# Editing a nanobody against the ethyl tert-butyl ether degradation protein EthD

Target, EthD from Pseudomonadota: MFIRCAFFQGNVKPGMEDAFNRYIRDNLVPLWTRFPGAQEVRVLRQVESDVADPHFGMVLSVRYPSREAIEIALASEVRMKSKEVSKDMIAMFDGTVFHTVFSADEYALPTD

Starting nanobody (VHH): QVQLVETGGGLVQAGGSLRLSCAASGSINRNIVMGWFRQAPGKEREFVATITYSGSLTYYADSVKGRFTISRDNGKNMVYLQMHSLKPEDTAIYYCAAIVLFPADDPEQIIYWGQGTQVTVSS

Folding the sequences together gives this model.
């Protein structure tokens, strides 16, 4: 399986944390959860790190069954809309956004 | 640089069939997903179907699932939309599109459009 992440390296602008989180919940999560082929959407917040840098204000994680499924999602109408809607979120953020695709192996936990 | 030319539009009775063709020229590569969109009079352009460069995966709007089939022939640089069970609500200008997946940091999606071909479905 494959996981495409958007890493938001930096910080939400001072005083905008509540507006940033509400904007994501109300305007972006409804789009991200409709990406074609998406199997799981996670919005991650950094709670702690053992290094000072990098700091991630947010990580968006989306799981797909294949790399081809990612290609379909990136070319989708809902993804094009999410890029437009994201401009207001990015305006509340001081930092950079980059994307990484991971291949992932998943292992069942022992029952006993 | 990508250039797209659609053919195969026309007038057809409800329940009928048409096959649209899109001839692509220029730099078509693995970072480009091909698709079809349509625009009815007075409405915004809407998604119809996409197909990956390899042709291994397709995706359809709910309104056309089971009735439309997208396919491609990379040896001829052709993309097709086979339409069956056509309805009056399928009446639109149909556009072939070449959608560039990367660059990742570009704030704008790069899409090359054809000039369109009219499909009219009479009741």
């Amino acid at each position: 399986m494959f996981i495409r992440c958007a890493f938001f390296q930096g910080n939400v602008k001072p005083g905008m944390e509540d507006a940033f989180n509400r904007y994501i919940r109300d305007n972006l999560v409804p789009l991200w959860t409709r990406f074609p082929g998406a199997q799981e959407v996670r919005v991650l917040r950094q709670v702690e790190s053992d290094v000072a840098d990098p700091h991630f204000g947010m990580v968006l994680s989306v799981r797909y069954p294949s790399r081809e499924a990612i290609e379909i999602a990136l070319a989708s109408e809902v993804r094009m809309k999410s890029k437009e809607v994201s401009k207001d979120m990015i305006a509340m953020f001081d930092g950079t956004v980059f994307h990484t695709v991971f291949s992932a192996d998943e292992y069942a936990l022992p029952t006993d | 640089q990508v250039q797209l030319v659609e053919t195969g539009g026309g007038l057809v009775q409800a329940g009928g069939s048409l096959r649209l063709s899109c001839a692509a020229s220029g730099s078509i590569n693995r970072n480009i997903v091909m698709g079809w969109f349509r625009q009815a009079p007075g409405k915004e352009r809407e998604f119809v179907a996409t197909i990956t460069y390899s042709g291994s995966l397709t995706y359809y709007a709910d309104s056309v699932k089971g009735r439309f089939t997208i396919s491609r022939d990379n040896g001829k640089n052709m993309v097709y939309l086979q339409m069956h069970s056509l309805k009056p609500e399928d009446t639109a200008i149909y556009y072939c599109a070449a959608i560039v997946l990367f660059p990742a940091d570009d704030p704008e999606q790069i899409i090359y459009w054809g000039q369109g071909t009219q499909v009219t479905v009479s009741s």

The site lay mainly on a helical stretch of the target, from E68 to K83. Its nonpolar center, formed by I72, L74 and A75, was flanked by acidic E68 and E71 at one end and by E77, R79, M80 and K83 at the other. Residues are numbered sequentially along each chain, without an antibody numbering scheme.

The starting binder used all three complementarity-determining regions (CDRs). V33 in CDR1 rested on target E71 and A75. In CDR2, T52, L57 and Y59 gathered around target I72, while CDR3 covered L74 and A75 and extended to R79, M80 and K83. Framework residue F47 met target E77.

All complexes described here were modeled, and every binding outcome is a prediction drawn from them rather than a measurement.

## S54N

The first variant, S54N in CDR2, was predicted to be neutral. Serine had made no lasting contact with the target, whereas the longer asparagine formed a hydrogen bond to target E68. An amide is a suitable donor for a carboxylate, but such a bond may only repay the cost of displacing water. The starting design remained the running best.

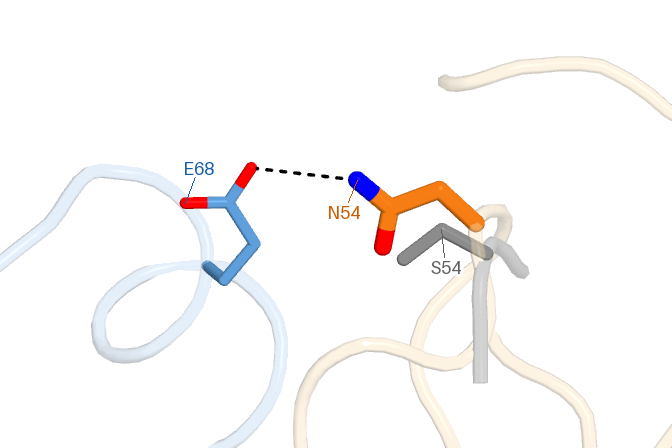
Binder edit S54N is shown beside target E68, with the old side chain in gray, the new one in orange and the target in blue. Throughout, dashed lines are the polar contacts of just the one model drawn; the text follows the consensus of the predictions, so the two can differ.

## Q109S

Q109S, in CDR3, was predicted to be deleterious and was not kept. Glutamine had hydrogen-bonded to target R79 and lain against M80. With serine, the binder could not be placed reliably, so there were no new contacts to compare. Serine was plausibly too short to make the same interactions.

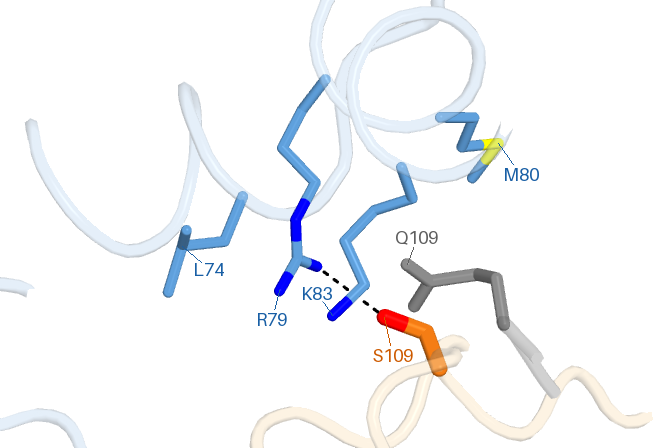
Binder edit Q109S is shown with target L74, R79, M80 and K83.

## Q109T

The prediction for Q109T was also deleterious, and the starting design stood. Again, no dependable model of the complex emerged. Threonine has a methyl group that serine lacks, but its hydroxyl sits equally close to the backbone, suggesting that neither could replace an amide reaching toward target R79.

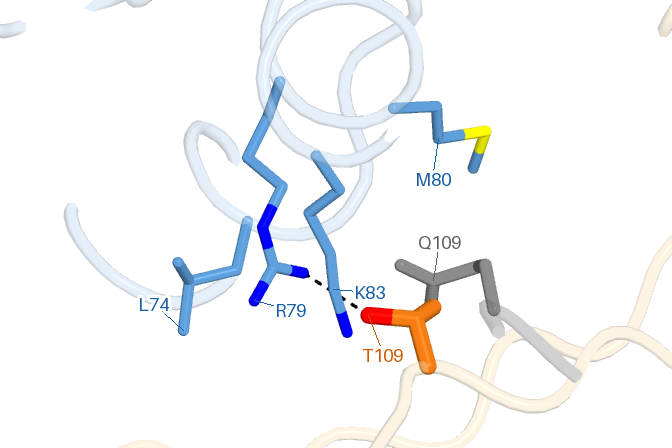
Binder edit Q109T appears with target L74, R79, M80 and K83.

## T52S and Q109N

Together, T52S in CDR2 and Q109N in CDR3 were predicted to be beneficial, and this variant became the running best. Binder S52 stayed against target E68 but gave up threonine's contact with I72. N109 preserved the hydrogen bond to target R79 while losing the packing against M80. Elsewhere, binder framework residue F37 came against target E77, and binder Y53 gained a backbone hydrogen bond with E71.

Both side chains became smaller, which may have let neighboring parts of the binder settle closer. Asparagine also retained the amide that serine and threonine had lacked at position 109. Because the edits arrived together, neither could be credited alone.

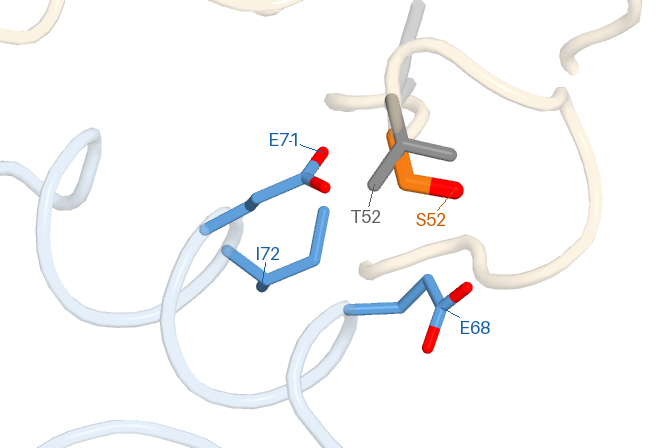
Binder edit T52S is shown with target E68, E71 and I72.

## S54N on the T52S and Q109N background

On the new background, S54N was predicted to be beneficial and was carried forward. Binder S54 had only grazed target E68, whereas N54 both hydrogen-bonded to it and packed against it. In the starting design, the same edit had supplied the bond without the packing. The intervening edits may have positioned CDR2 to make better use of the amide, illustrating how an edit's value can depend on its surroundings.

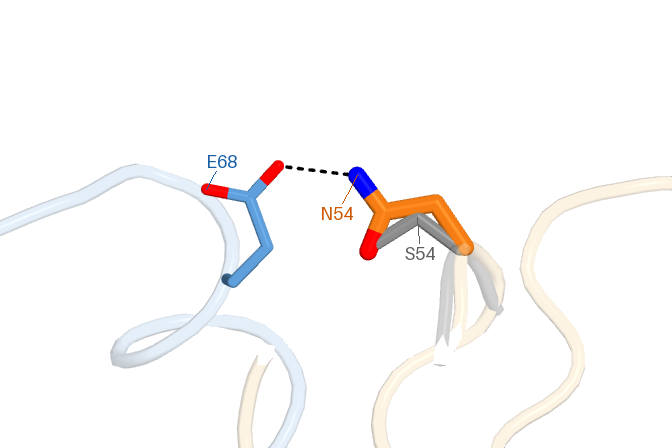
Binder edit S54N is shown next to target E68.

## S56E

S56E in CDR2 had a neutral predicted effect, leaving the running best unchanged. The serine had brushed target E68, and the glutamate found no persistent partner. A negative charge near E68 might have been repelled, but the flexible side chain could probably turn toward solvent at little cost.

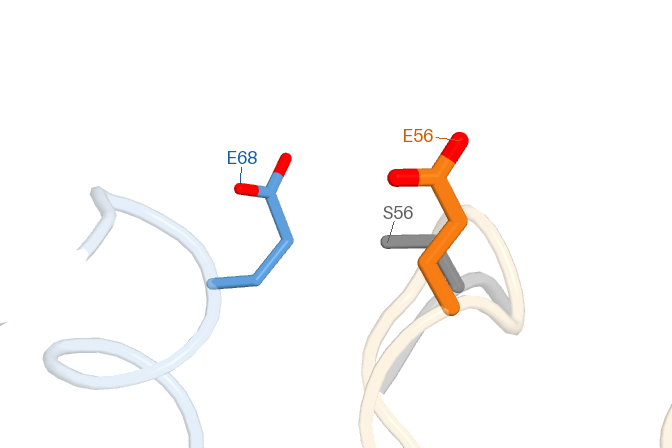
Binder edit S56E appears with target E68.

## Y59I

Y59I in CDR2 was predicted to be strongly deleterious and was discarded. The tyrosine had packed against both target P36, in a loop, and I72, in a helix. The isoleucine variant had no trustworthy placement on the target. Although isoleucine is hydrophobic, it probably lacked the reach and broad, flat face with which the ring spanned these residues.

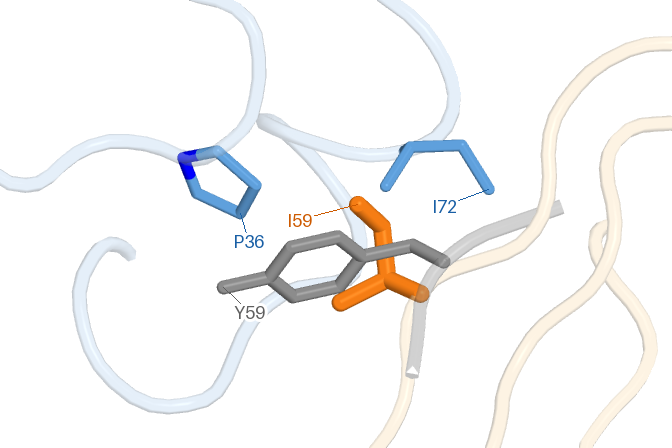
Binder edit Y59I is shown with target P36 and I72.

## V33A

The CDR1 edit V33A was predicted to be deleterious and was not retained. Valine had fitted against target E71 and A75, which alanine scarcely reached. The binder shifted, gaining a backbone hydrogen bond between its R30 and target R67 and bringing its T50 against I72 and A75. Meanwhile, binder L101 lost contact with A75, and N109 lost a hydrogen bond it had been making to the backbone of target L74. Valine's bulk therefore seemed to help set the position of the whole binder.

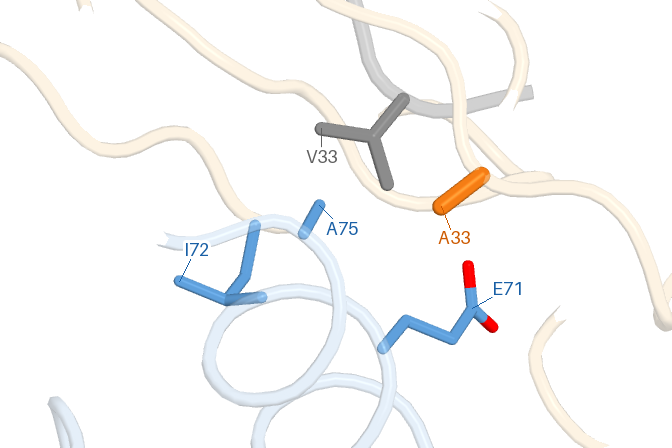
Binder edit V33A is shown with target E71, I72 and A75.

## V33T and P103G

Combining V33T in CDR1 with P103G in CDR3 gave a strongly deleterious prediction, and neither edit was kept. V33 had lain against target E71 and A75, while P103 had no stable target contact. The variant could not be modeled in a reliable position. Threonine put a hydroxyl into a packed site, and glycine may have loosened a loop that proline had restrained, but this variant could not separate those effects.

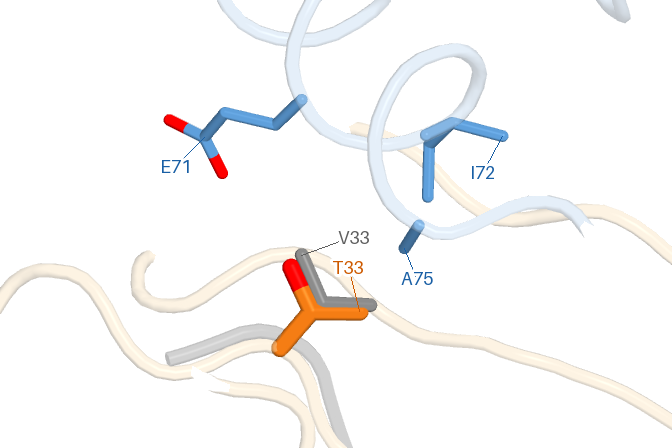
Binder edit V33T is shown with target E71, I72 and A75, with the variant superimposed on the earlier design's pose.

## T50I and A104D

T50I in CDR2 and A104D in CDR3 were jointly predicted to be deleterious, so the running best stood. Binder T50 had only skimmed target I72, whereas I50 packed against I72 and A75. A104 had lacked a regular partner, and D104 made just a glancing contact with target H99. The added packing did not explain the decline. Crowding by isoleucine or a poorly compensated charge on aspartate could have been responsible.

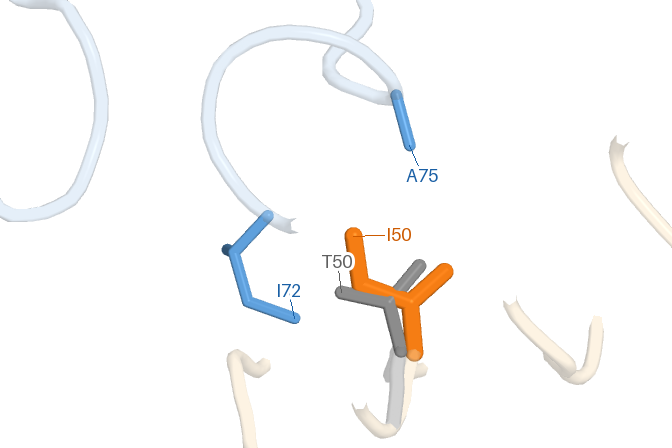
Binder edit T50I appears with target I72 and A75.

## L101F and P103I

The CDR3 pair L101F and P103I was predicted to be neutral and was not carried forward. Binder F101 kept leucine's contacts with target E71 and L74 but lost A75. Unlike the proline it replaced, I103 engaged the target, packing against L74 and making a backbone hydrogen bond with R4, on a strand. Binder D105 also formed a salt bridge with R4. These gains may have been offset by a poorer fit at A75 or by the loss of proline's rigidity.

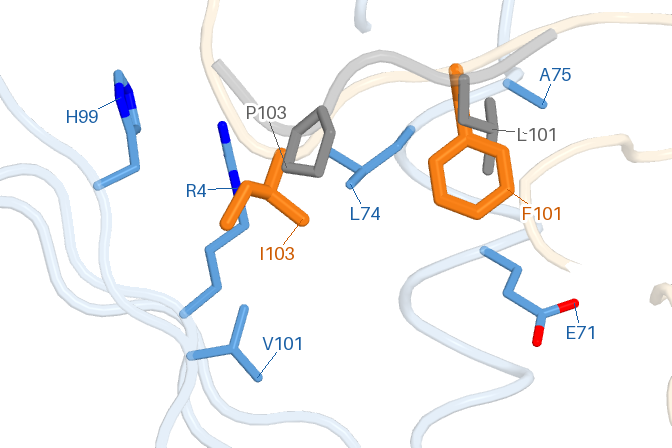
Binder edits L101F and P103I are shown with the target's R4, E71, L74, A75, H99 and V101.

## Y53N

Y53N in CDR2 was predicted to be beneficial, and it joined T52S, S54N and Q109N in the running best. Tyrosine and asparagine each made a backbone hydrogen bond with target E71, so the local contacts did not account for the gain. The ring had supplied no steady packing against the target, and asparagine may have better suited the shape of the loop. In this variant's model, binder P103 and A104, previously without steady contacts, also made backbone hydrogen bonds with target R79.

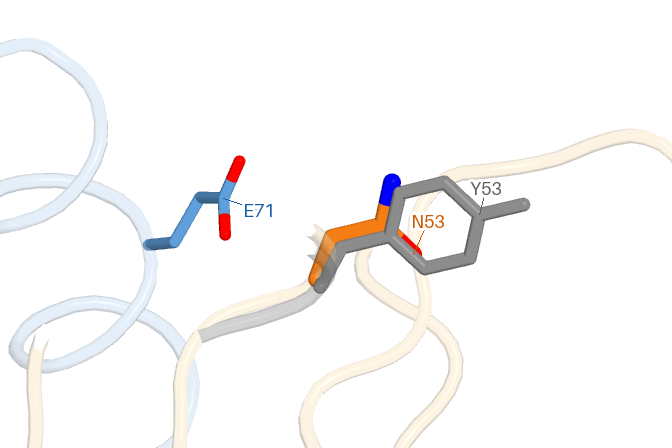
Binder edit Y53N is shown beside target E71.

## N53Y and A104R

Restoring tyrosine with N53Y while adding A104R in CDR3 was predicted to be deleterious, and the variant was set aside. Position 53 kept its backbone hydrogen bond with target E71. R104 lost alanine's backbone bond with target R79, while binder F47 gained packing against E77. Undoing a favorable edit was a likely cause, although this pair alone could not exclude a cost from the arginine.

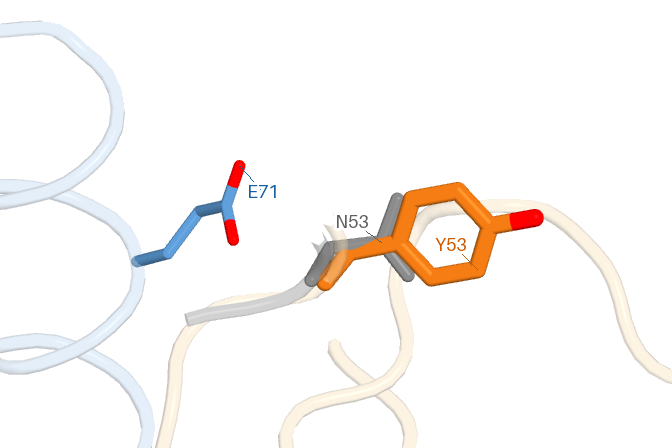
Binder edit N53Y is shown beside target E71.

## L101F

On its own, L101F was predicted to be deleterious, and leucine was retained. Phenylalanine contacted the same target residues, E71, L74 and A75. The binder even added packing between its F47 and target E77, a backbone hydrogen bond between its D105 and R4, and a salt bridge between its D106 and K83. These contacts left the outcome unexplained, though a rigid ring may have fitted the helical surface less comfortably than leucine. The earlier neutral variant differed at positions 53 and 103, which might have masked such a cost.

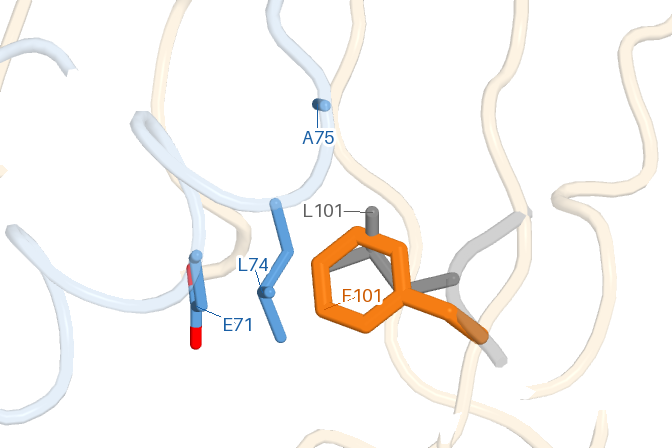
Binder edit L101F appears with target E71, L74 and A75.

## I51F

A deleterious prediction for I51F in CDR2 left the running best in place. Both side chains made only marginal contact with target I72, yet the binder moved. Its F47 gained packing and a backbone hydrogen bond with target E77, and its T50 met A75. As with V33A, binder L101 left A75 and N109 lost its bond to the L74 backbone. The larger ring probably acted indirectly, by disturbing packing within the nanobody.

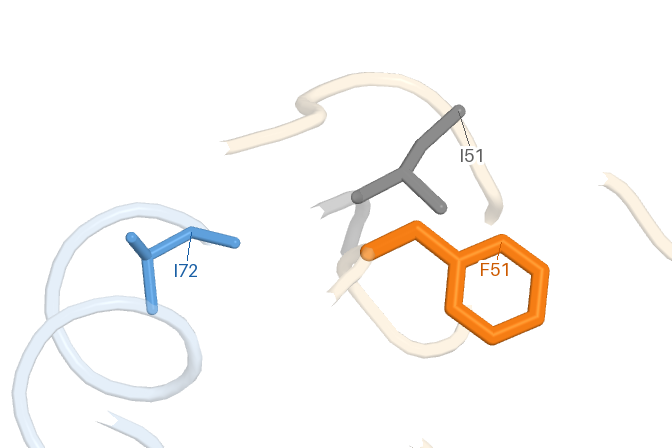
Binder edit I51F is shown with target I72.

## A104R

Alone, A104R was predicted to be neutral and was not adopted. The backbone hydrogen bond between binder A104 and target R79 disappeared, and arginine established no lasting contact in its place. That bond thus appeared dispensable. The result also pointed to the restored Y53 as the main liability when N53Y and A104R were combined.

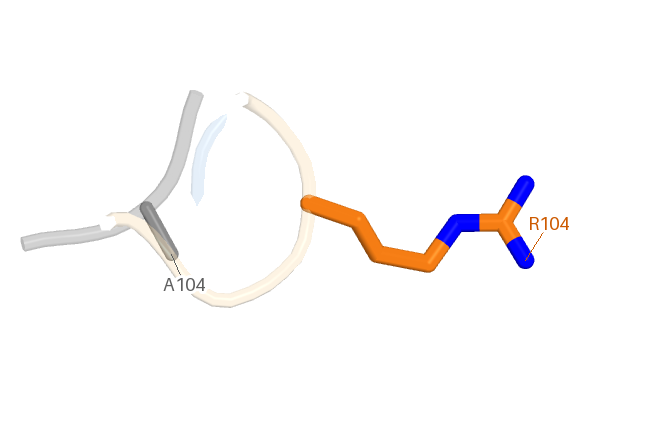
Binder edit A104R is shown with the old binder superimposed on the new pose and no target residue near enough to draw.

## I110G

I110G in CDR3 was predicted to be deleterious and was dropped. Neither residue made steady contact with the target, but the binder changed position. Its V33 and L101 both lost target A75, and its N109 lost the bond to the L74 backbone. New contacts from binder R30, F47 and T50 to target R67, E77 and I72, respectively, apparently did not compensate. Isoleucine may have braced CDR3 in a way that flexible glycine could not.

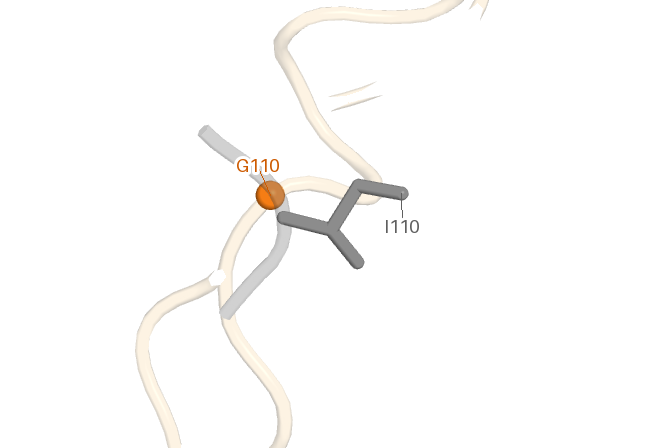
Binder edit I110G is shown with the old binder overlaid on the new pose and no target residue close enough to include.

## V33T

As a single edit, V33T was predicted to be strongly deleterious and was rejected. Valine had packed against target E71 and A75, whereas the threonine variant yielded no reliable complex. The two residues have nearly the same shape, with a hydroxyl replacing a methyl group, so burial of an unsatisfied polar group was a likely cause. V33T could therefore have sufficed to explain the earlier result with P103G.

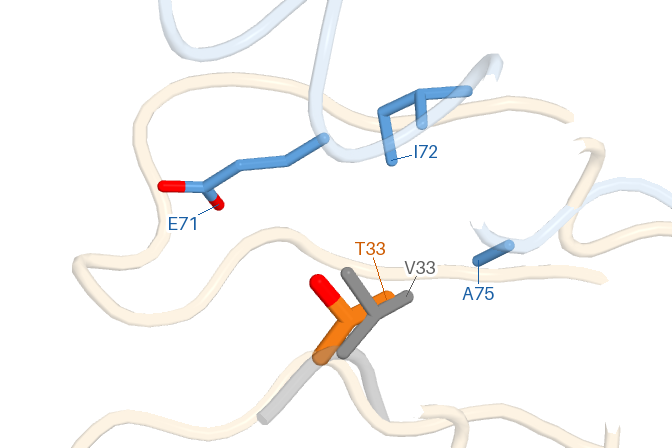
Binder edit V33T appears with target E71, I72 and A75, with the variant overlaid on the earlier design's pose.

## The resulting design

The best design overall carried T52S, Y53N, S54N and Q109N. Together, these edits were predicted to be strongly beneficial relative to the start, although confidence in the modeled interface was moderate.

Final nanobody: QVQLVETGGGLVQAGGSLRLSCAASGSINRNIVMGWFRQAPGKEREFVATISNNGSLTYYADSVKGRFTISRDNGKNMVYLQMHSLKPEDTAIYYCAAIVLFPADDPENIIYWGQGTQVTVSS

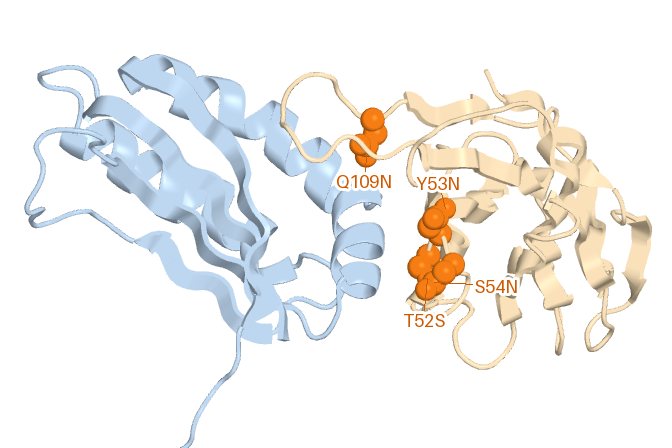
The whole final complex is shown with the target in pale blue, the binder in pale orange and the side chains that differ from the start as orange spheres.

## What this target wants from a binder

The predictions favored closely fitted, largely nonpolar side chains over target E71 to A75. Binder V33, L57, I99 and L101 covered this region, and the aromatic Y59 linked I72 with P36. Position 33 appeared to need both the bulk and the nonpolar character of valine, and position 101 was better served by leucine than by phenylalanine alone.

Around that center, the predictions favored compact polar residues. Binder S52 and N54 met target E68, and N53 made a backbone hydrogen bond with E71. In CDR3, the amide-bearing N109 bonded to target R79 and the L74 backbone, while I111 lay against M80. Binder residues 102 to 105 added backbone hydrogen bonds with the basic target residues R4, R79 and K83.

The predictions disfavored alanine or threonine at binder position 33, isoleucine at 59, and short hydroxyl side chains at 109. They also argued against phenylalanine at 51 and glycine at 110, where the original isoleucines seemed to support the loops from behind. Extra contacts alone were a poor guide: the variants that shifted the binder, pulling L101 from target A75 and N109 from L74, were predicted to bind less well despite what they gained elsewhere.